Side-chain variants of a minibinder against an Anaeromyxobacter helix-turn-helix domain protein

The starting design is an 80-residue minibinder that lays its fourth strand alongside a strand of its target, a helix-turn-helix domain protein from Anaeromyxobacter. All structures and binding outcomes described here come from computation, not from measurement.

Target sequence: MGEDAPRCSRCGDTTLRDETETLSVKLPRSDVTASVAVPARRCPACGEVHLDGTLAQRFQLAACSELADAGVDTGEALRHMRKVLGLRAAELARLLDVTPETISHWETGKARPNRAAFVAVCAMADDALHGRTTTRDRLELLAKGRVYPRALVVKLR

Starting design: MKKVIEFPLKSGKGVVPYKPKNPSAKVEINEDGTYNLFQFIPDSYLAKQVAKNATKEEFIAKLKDRLDKEDWEKILKKLQ

Computed backbone of the complex, before any changes:
Amino acid sequence: MGEDAPRCSRCGDTTLRDETETLSVKLPRSDVTASVAVPARRCPACGEVHLDGTLAQRFQLAACSELADAGVDTGEALRHMRKVLGLRAAELARLLDVTPETISHWETGKARPNRAAFVAVCAMADDALHGRTTTRDRLELLAKGRVYPRALVVKLR
Amino acid sequence: MKKVIEFPLKSGKGVVPYKPKNPSAKVEINEDGTYNLFQFIPDSYLAKQVAKNATKEEFIAKLKDRLDKEDWEKILKKLQ
């Protein structure tokens, strides 16, 4: 652990104080809150909160799997996953081979999200959490449509 | 039934990330009379939970600690 507390980036001179912050992903229409306690530092003078920039992103990605495992397949859960992945609605529509209007209907609750599509988006979030792009790469490849080889050598392990 | 009240904030003090556009707070009053307080980042479901199941005294202390005076005065006035 560092011996000296860092100074506030906003104030410049105020020593930051170690604190625990609770982050949440709150889906109000789904009546679900996912939470995590994370280490943070807070400026006592200006109130600015400093936390590891990767913690919030990792939490948001991890929440996607926790929501899916809990059976929360609502439009809000889908929108959360899409936003965290940095996908515009049109981009997600292209990857899933649906229209942007379909994405909008799912996210607003006008139609229930397709189960396979929901799981695919969750798989993309899980990949991203672990530094992988496998699901997204496969969706991109299949969306392009291409000629495939007639023989494949499969590796075990 | 939980009572839920949302407030726009004039300041992004204590919200993640620093200086969000259109920050807001949500106050929930639980059935047992305790308070929850959340600060939201716009265009996301991400929030910082500032108070959980807090007594009124604890809630007011958290409010004053985490928000600028202009914002917490407005919230307290509306909750009377």

Binder residues Tyr45, Ala47 and Gln49 pair through their backbones with target Lys26, Ser24 and Thr22. Between them, binder Leu46 reaches a target helix and binder Lys48 forms a salt bridge with target Glu21. Binder Glu28, Phe38 and Phe40 gather around target Lys26, while binder Asp65 and Arg66 face target Glu19, Glu21 and Arg42. A binder loop carrying Val16 and Tyr18 lies against the target segment from Glu48 to Leu51. Each step mutates the best design so far, initially this one, and is compared with it.

Step 1 combines V16F and Y45F. Binder Val16 rests on target Val49 and Leu51, and binder Tyr45 lies among target Lys26, Leu27, Pro28, Glu76, Arg79 and His80. The pair is predicted to be deleterious. The variant cannot be placed reliably on the target, and either the added bulk at position 16 or the missing hydroxyl at position 45 could be responsible.

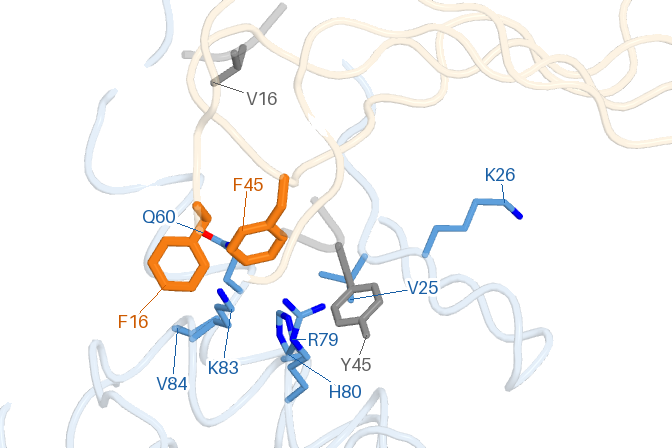
Y45F and V16F laid onto the earlier pose near target Lys26, Gln60, Arg79 and His80, with old side chains in gray, new ones in orange and target residues in blue. Each close-up shows one of several predicted models, with close polar atoms joined by dashes; some don't hold up in repeat predictions, and the text doesn't count them.

Step 2 makes A47Y and D65L. Binder Ala47 hydrogen-bonds through its backbone to target Ser24, and Asp65, in the binder's first helix, forms a salt bridge and a backbone hydrogen bond with target Arg42. This variant is predicted to bind worse. Its position on the target is uncertain. Leucine cannot keep the salt bridge and tyrosine may crowd the paired strands, but this step does not separate the effects.

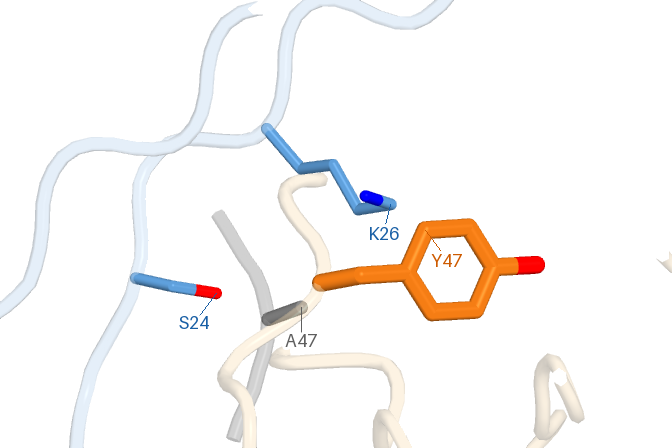
A47Y superimposed on the earlier pose, with target Ser24 and Lys26.

In step 3, D65E lengthens the acidic binder side chain that pairs with target Arg42. The mutation is predicted to diminish binding. No dependable model of the complex results, but because the charge is unchanged, the position may need the shorter reach of aspartate.

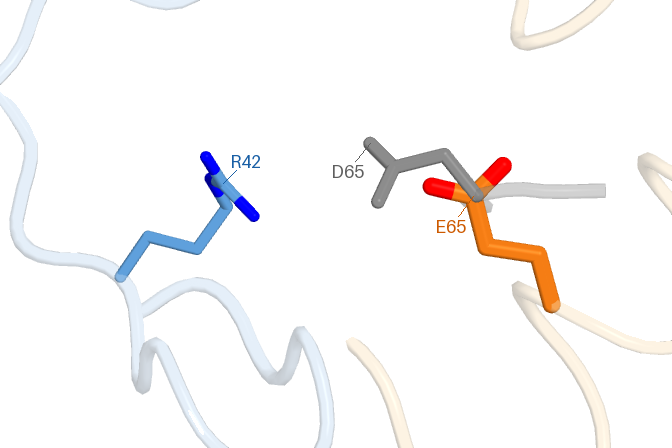
D65E beside target Arg42.

Step 4, L46Y, replaces the binder leucine that sits against Phe59 and Gln60 of a target helix. It is predicted to be deleterious. The new contacts are unresolved, though a long ring ending in a polar hydroxyl plausibly suits this largely nonpolar site poorly.

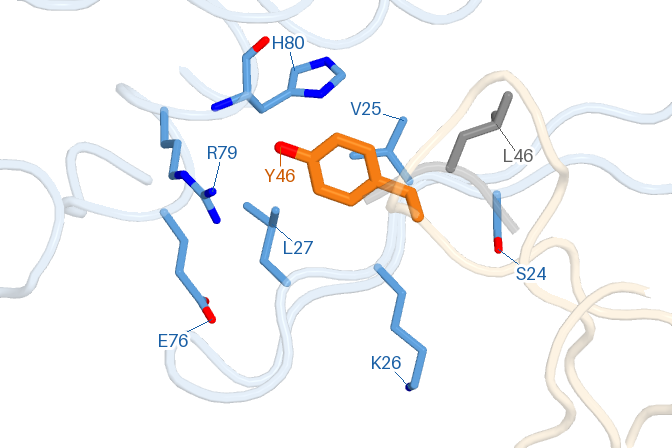
L46Y laid onto the earlier pose, with target Ser24 to Leu27, Glu76, Arg79 and His80.

Step 5 introduces E28P in the binder's second strand, where Glu28 forms a salt bridge with target Lys26. The design is predicted to bind worse, and it settles into no clear arrangement. Proline removes both the charge and a backbone amide hydrogen, so it may disturb the strand as well as the salt bridge.

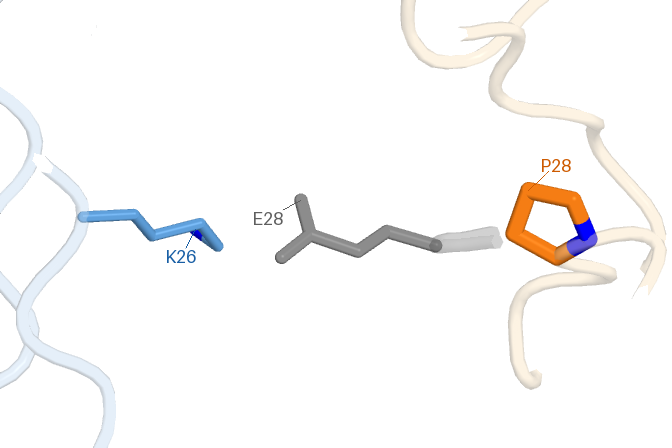
E28P overlaid on the earlier pose, next to target Lys26.

Step 6 tests A47Y alone, at the binder residue whose backbone pairs with target Ser24. The prediction is diminished binding, with no trustworthy placement. The tyrosine is therefore unfavorable even without D65L, perhaps because there is little room above the paired strands.

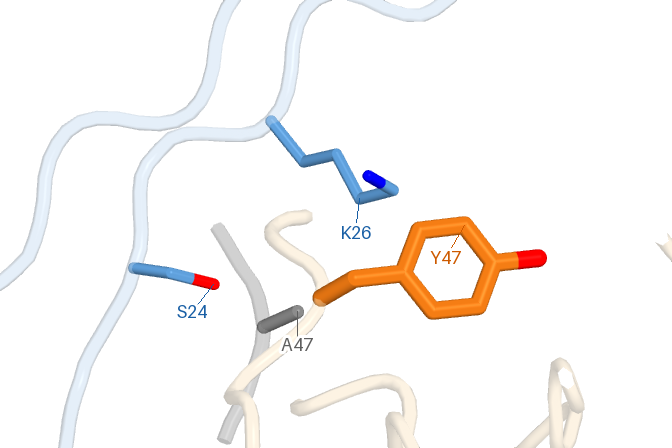
The single A47Y mutation laid onto the earlier pose, with target Ser24 and Lys26.

Step 7 alters the binder loop with K13M and Y18H. Lys13 only grazes target Cys46 and Gly47, whereas Tyr18 hydrogen-bonds to target Arg10 and leans on target Glu48. Together the mutations are predicted to be deleterious. The complex is too uncertain to show new contacts. Position 18 has more to lose, but neither mutation can be singled out.

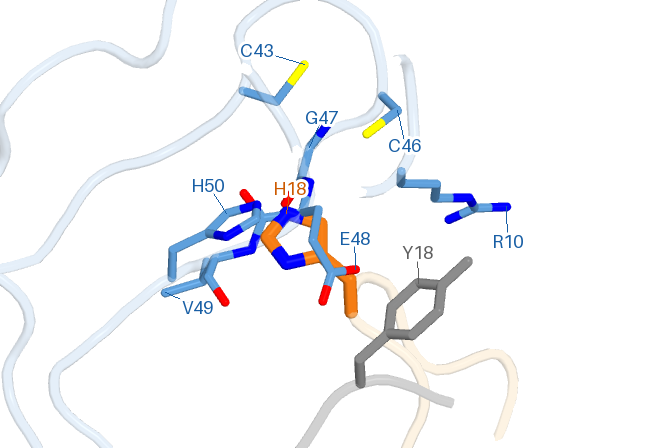
Y18H superimposed on the earlier pose, near target Arg10 and Cys46 to His50.

In step 8, A47T puts threonine in place of the binder alanine opposite target Ser24. The variant is predicted to bind worse and has no well-defined bound position. Threonine generally suits strands, so this result, alongside that for tyrosine, suggests that the site prefers a very small side chain.

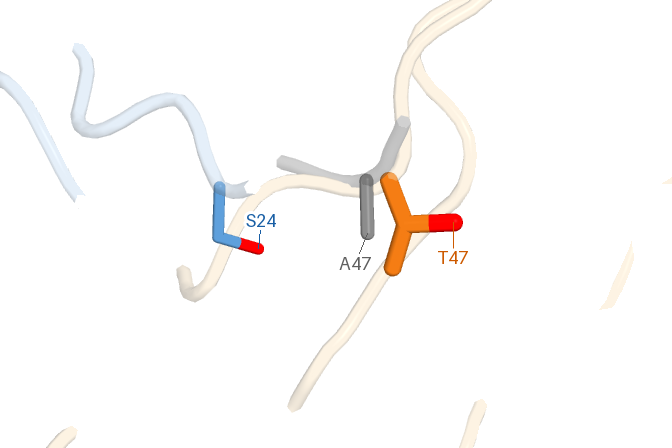
A47T laid onto the earlier pose, opposite target Ser24.

Step 9 makes L46Q at the binder's contact with target Phe59 and Gln60. This is predicted to diminish binding. Although the geometry remains unclear, glutamine and tyrosine both bring a polar group to the site, which may be their shared drawback.

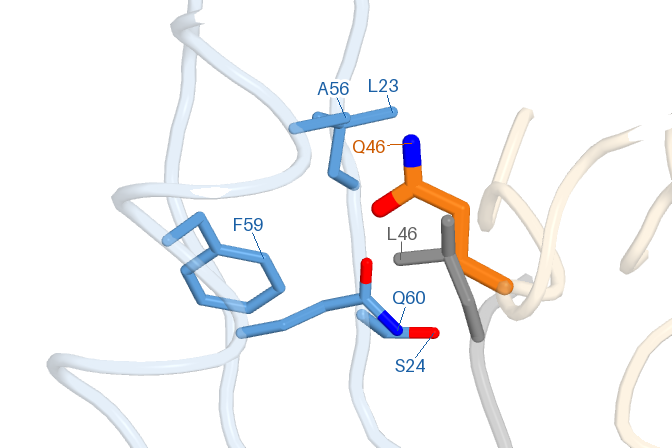
L46Q overlaid on the earlier pose, with target Leu23, Ala56, Phe59 and Gln60.

Step 10, F38Y, adds a hydroxyl to a ring in the binder's third strand that lies against target Lys26. The addition is predicted to be deleterious. No reliable structure is available to explain it, though the hydroxyl may be partly buried without a partner. The starting design remains the best design so far.

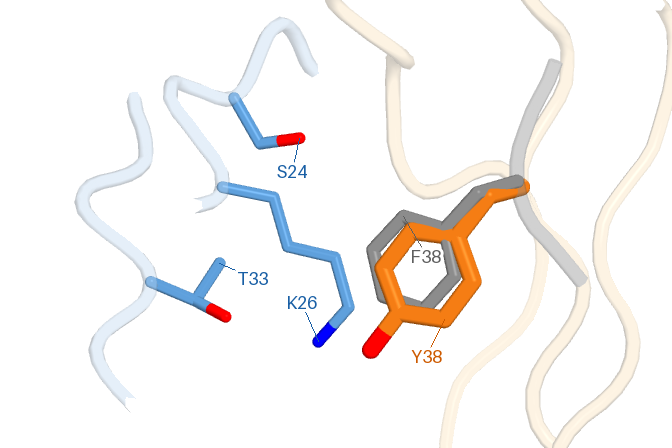
F38Y laid onto the earlier pose, with target Ser24, Lys26 and Thr33.

Step 11 makes K48L in the binder's fourth strand, replacing the lysine that forms a salt bridge with target Glu21. The mutation is predicted to boost binding greatly and is carried forward. Binder Leu48 now nestles against target Val49 and Leu51. The binder loop gains contacts too: the Gly12 backbone hydrogen-bonds to target Arg10, Val15 meets target Leu51, and Val16 meets target Glu48. An exposed salt bridge competes with water and is often worth little, so covering the nonpolar patch is probably the better use of this position, and it may also help seat the loop.

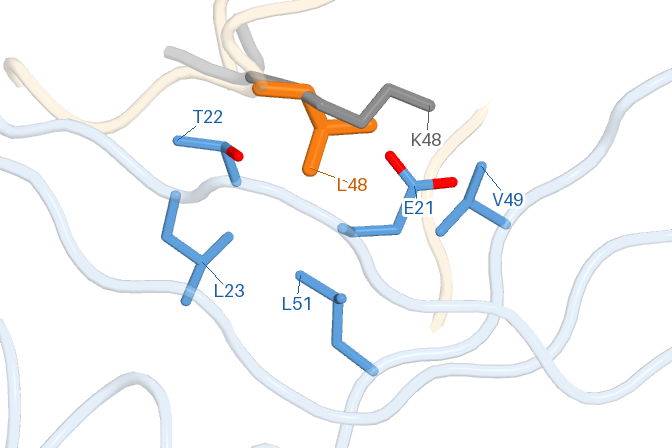
K48L among target Glu21, Leu23, Val49 and Leu51.

Step 12 pairs V16S with V50L. In the best design so far, binder Val16 touches target Glu48 and His50 and pairs through its backbone with target Val49 and Leu51, while binder Val50 has no consistent target contact. The variant is predicted to bind better, and both mutations are kept. Binder Ser16 retains the backbone pairing and the His50 contact while adding hydrogen bonds to target Ser9 and Glu48, and binder Leu50 just brushes target Glu21. Elsewhere in the binder, the Gly14 backbone bonds to target Glu48, Lys2 approaches the like charge of target Lys26, and Arg66 stops resting on target Arg42. A small hydroxyl seems suited to this polar edge, but its share of the gain is not isolated.

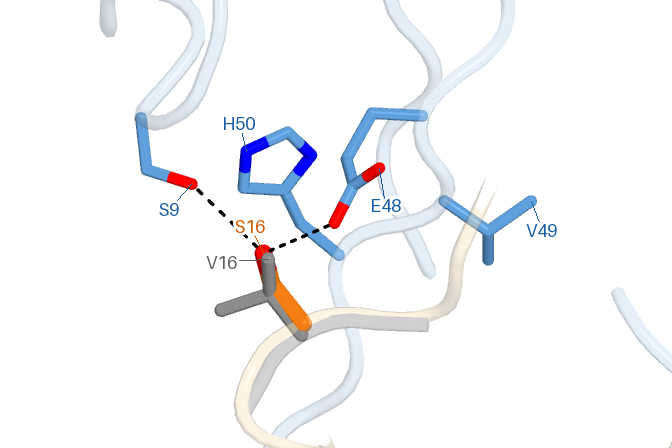
V16S with target Ser9, Glu48, Val49 and His50.

In step 13, G12Q gives a side chain to the binder loop residue whose backbone bonds to target Arg10. The change is predicted to be neutral and is not retained. Gln12 makes the same backbone bond, while binder Ser16 loses a hydrogen bond to target Glu48. The glutamine side chain appears to add nothing to a contact made by the main chain.

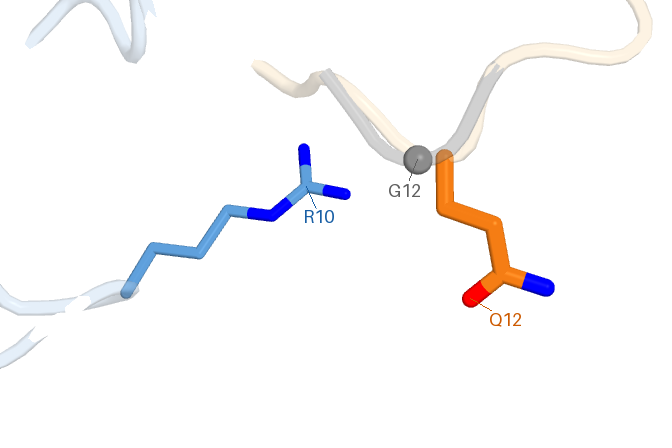
G12Q beside target Arg10.

Step 14 makes K26L in the binder's second strand, where the lysine only lightly touches target Pro28. It is predicted to be beneficial, and the variant becomes the best design so far. Binder Leu26 lies against both Pro28 and the target's own Lys26. The likely advantage is nonpolar contact with the proline ring and the lysine's hydrocarbon stem, together with removal of a positive charge near another. Binder Lys13 gains contact with target Gly47, and binder Arg66 returns to target Arg42. The gain comes even though binder Glu28 nears the like-charged target Asp31 and binder Ser16 gives up a hydrogen bond to target Glu48.

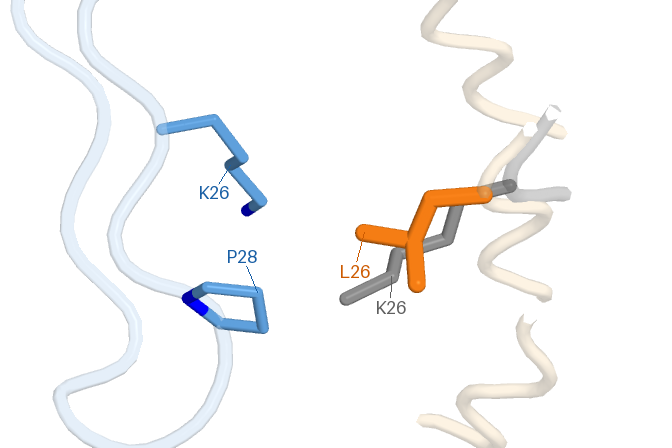
The binder's K26L mutation with target Lys26 and Pro28.

Step 15, G14H, changes a binder loop glycine whose backbone bonds to target Glu48 and Val49. The variant is predicted to bind about as well, so glycine stays. His14 keeps the pairing with target Val49 and both touches and hydrogen-bonds to target Glu48, but binder Ser16 loses its backbone bond to that glutamate. One interaction seems simply to replace another.

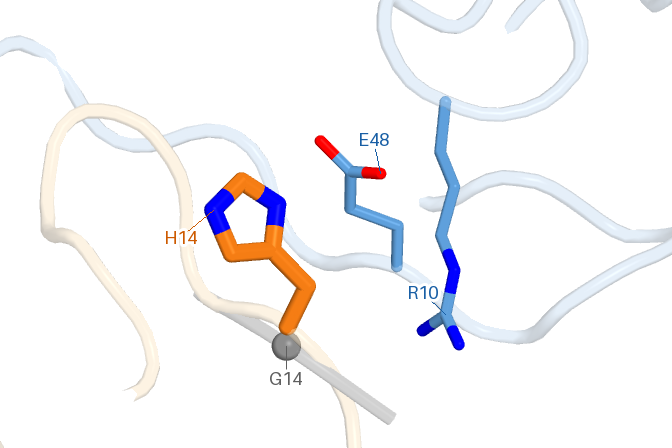
G14H with target Arg10 and Glu48.

Step 16 introduces Y18D. By now binder Tyr18 makes only glancing contact with target Leu51, Gly53 and Ala56. The mutation is predicted to diminish binding. Asp18 makes no lasting contact with the target, and binder Val15 loses its contact with target Val49. The tyrosine's light contacts hardly explain the result, but the ring may support the loop, or a charge may be unwelcome beside this nonpolar surface.

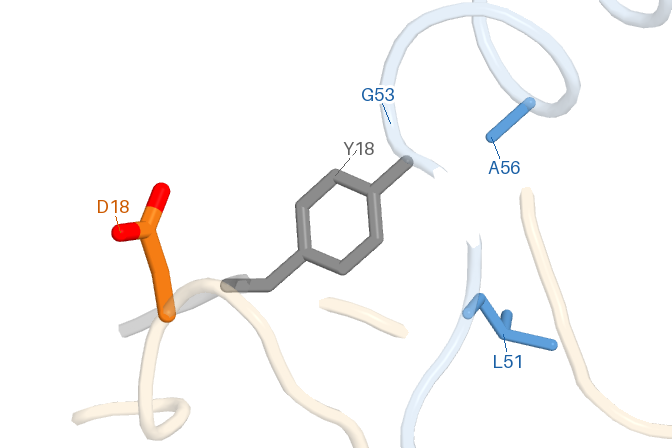
Y18D near target Leu51, Gly53 and Ala56.

Step 17 combines L26P and Y45M. Binder Leu26 covers target Lys26 and Pro28. Binder Tyr45 pairs with the backbone of target Lys26 and spans from target Leu27 and Pro28 to the helix bearing Glu76, Arg79 and His80. The combination is predicted to be strongly deleterious. Pro26 has no stable contact, and Met45 touches only target His80, with its backbone pairing gone. The binder loop shifts as well: Lys13 leaves target Gly47 and Gly14 unpairs from target Val49, although Val15 gains a backbone bond to target Glu48. A proline within a strand and the loss of a broad ring could each contribute.

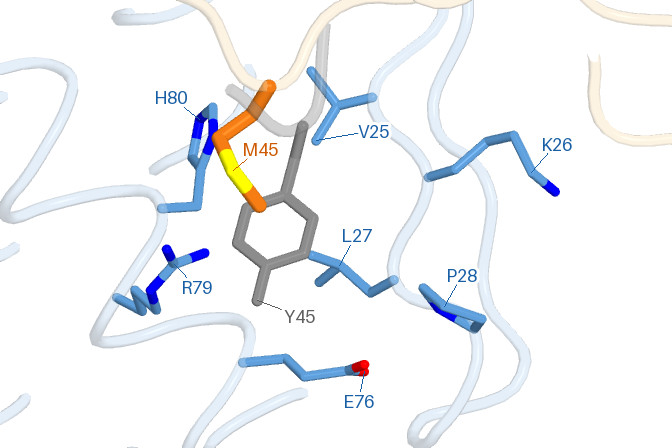
Y45M with target Val25 to Pro28, Glu76, Arg79 and His80.

Step 18 makes Y45L and Q49N. Binder Tyr45 bridges the target's strand and helix as just described, and binder Gln49 touches target Thr22 and pairs with its backbone. The design is predicted to bind worse. Leu45 preserves the backbone pairing with target Lys26, but its side chain reaches only target Leu27. Asn49 keeps the Thr22 contacts and adds a hydrogen bond to target Ser24, while binder Ala47 loses one to that serine and binder Leu48 parts from target Leu51. Lost contact with the helix is a plausible cause, though Q49N may share responsibility.

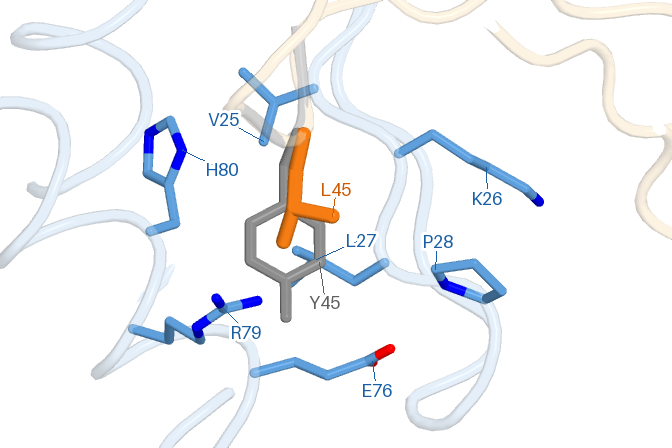
Y45L with target Val25 to Pro28, Glu76, Arg79 and His80.

In step 19, L46F enlarges the binder residue that now touches target Leu23, Phe59 and Gln60. The mutation is predicted to be neutral, and leucine is kept. Phe46 holds those contacts and extends to target Leu51 and Ala56. Meanwhile binder Lys13 comes near the like charge of target Arg42, and binder Arg66 no longer rests on that arginine, which may offset the wider contact. Set beside tyrosine and glutamine, phenylalanine suggests that polarity matters more than size here, although those two were tested in the starting design.

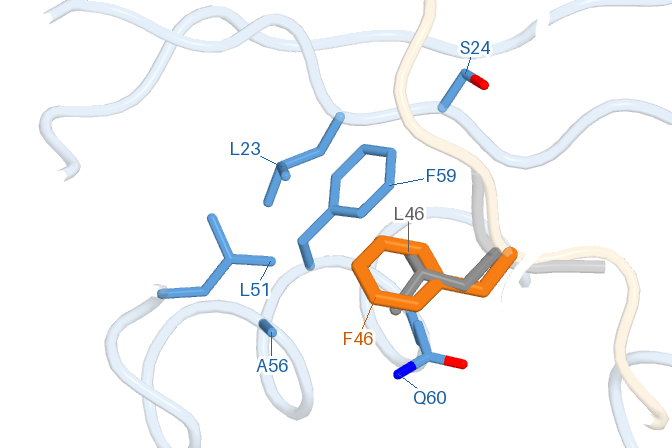
L46F among target Leu23, Leu51, Ala56, Phe59 and Gln60.

The best design overall carries V16S, K26L, K48L and V50L. It is predicted to bind far better than the starting design, and its interface is modelled with confidence.

Final design: MKKVIEFPLKSGKGVSPYKPKNPSALVEINEDGTYNLFQFIPDSYLALQLAKNATKEEFIAKLKDRLDKEDWEKILKKLQ

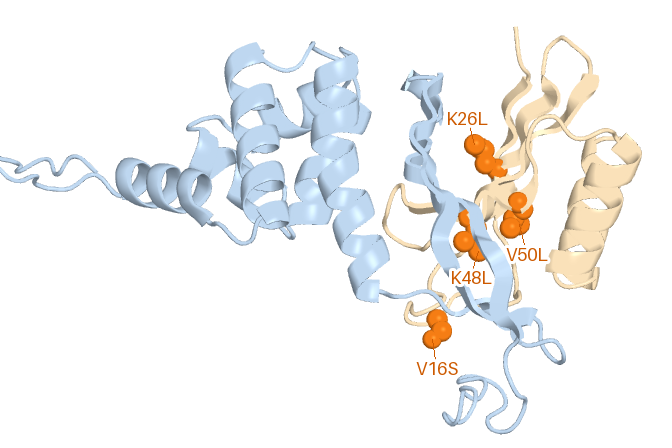
The whole final complex, with the target in pale blue, the binder in pale orange and the side chains that differ from the start as orange spheres.

For this target, the predictions favor backbone pairing along two segments: binder positions 45, 47 and 49 with target Lys26, Ser24 and Thr22, and binder positions 14 and 16 with target Val49 and Leu51. Nonpolar side chains fill in around that framework. The clearest preference is for leucine at binder position 48, covering target Val49 and Leu51 even at the cost of a salt bridge, followed by leucine at 26, against target Lys26 and Pro28. Position 46 accepts leucine or phenylalanine against target Phe59. Tyrosine at 45, and serine at 16 together with leucine at 50, are also favored, although the evidence comes only from paired mutations.

The predictions further favor keeping binder Ala47 small, Phe38 and Glu28 beside target Lys26, Asp65 opposite target Arg42, and Tyr18 in the loop. They disfavor polar groups at 46, a hydroxyl at 38, larger residues at 47, a longer acid at 65, aspartate at 18 and proline in the binder's second strand. Glutamine at 12 and histidine at 14 are tolerated but bring no predicted gain.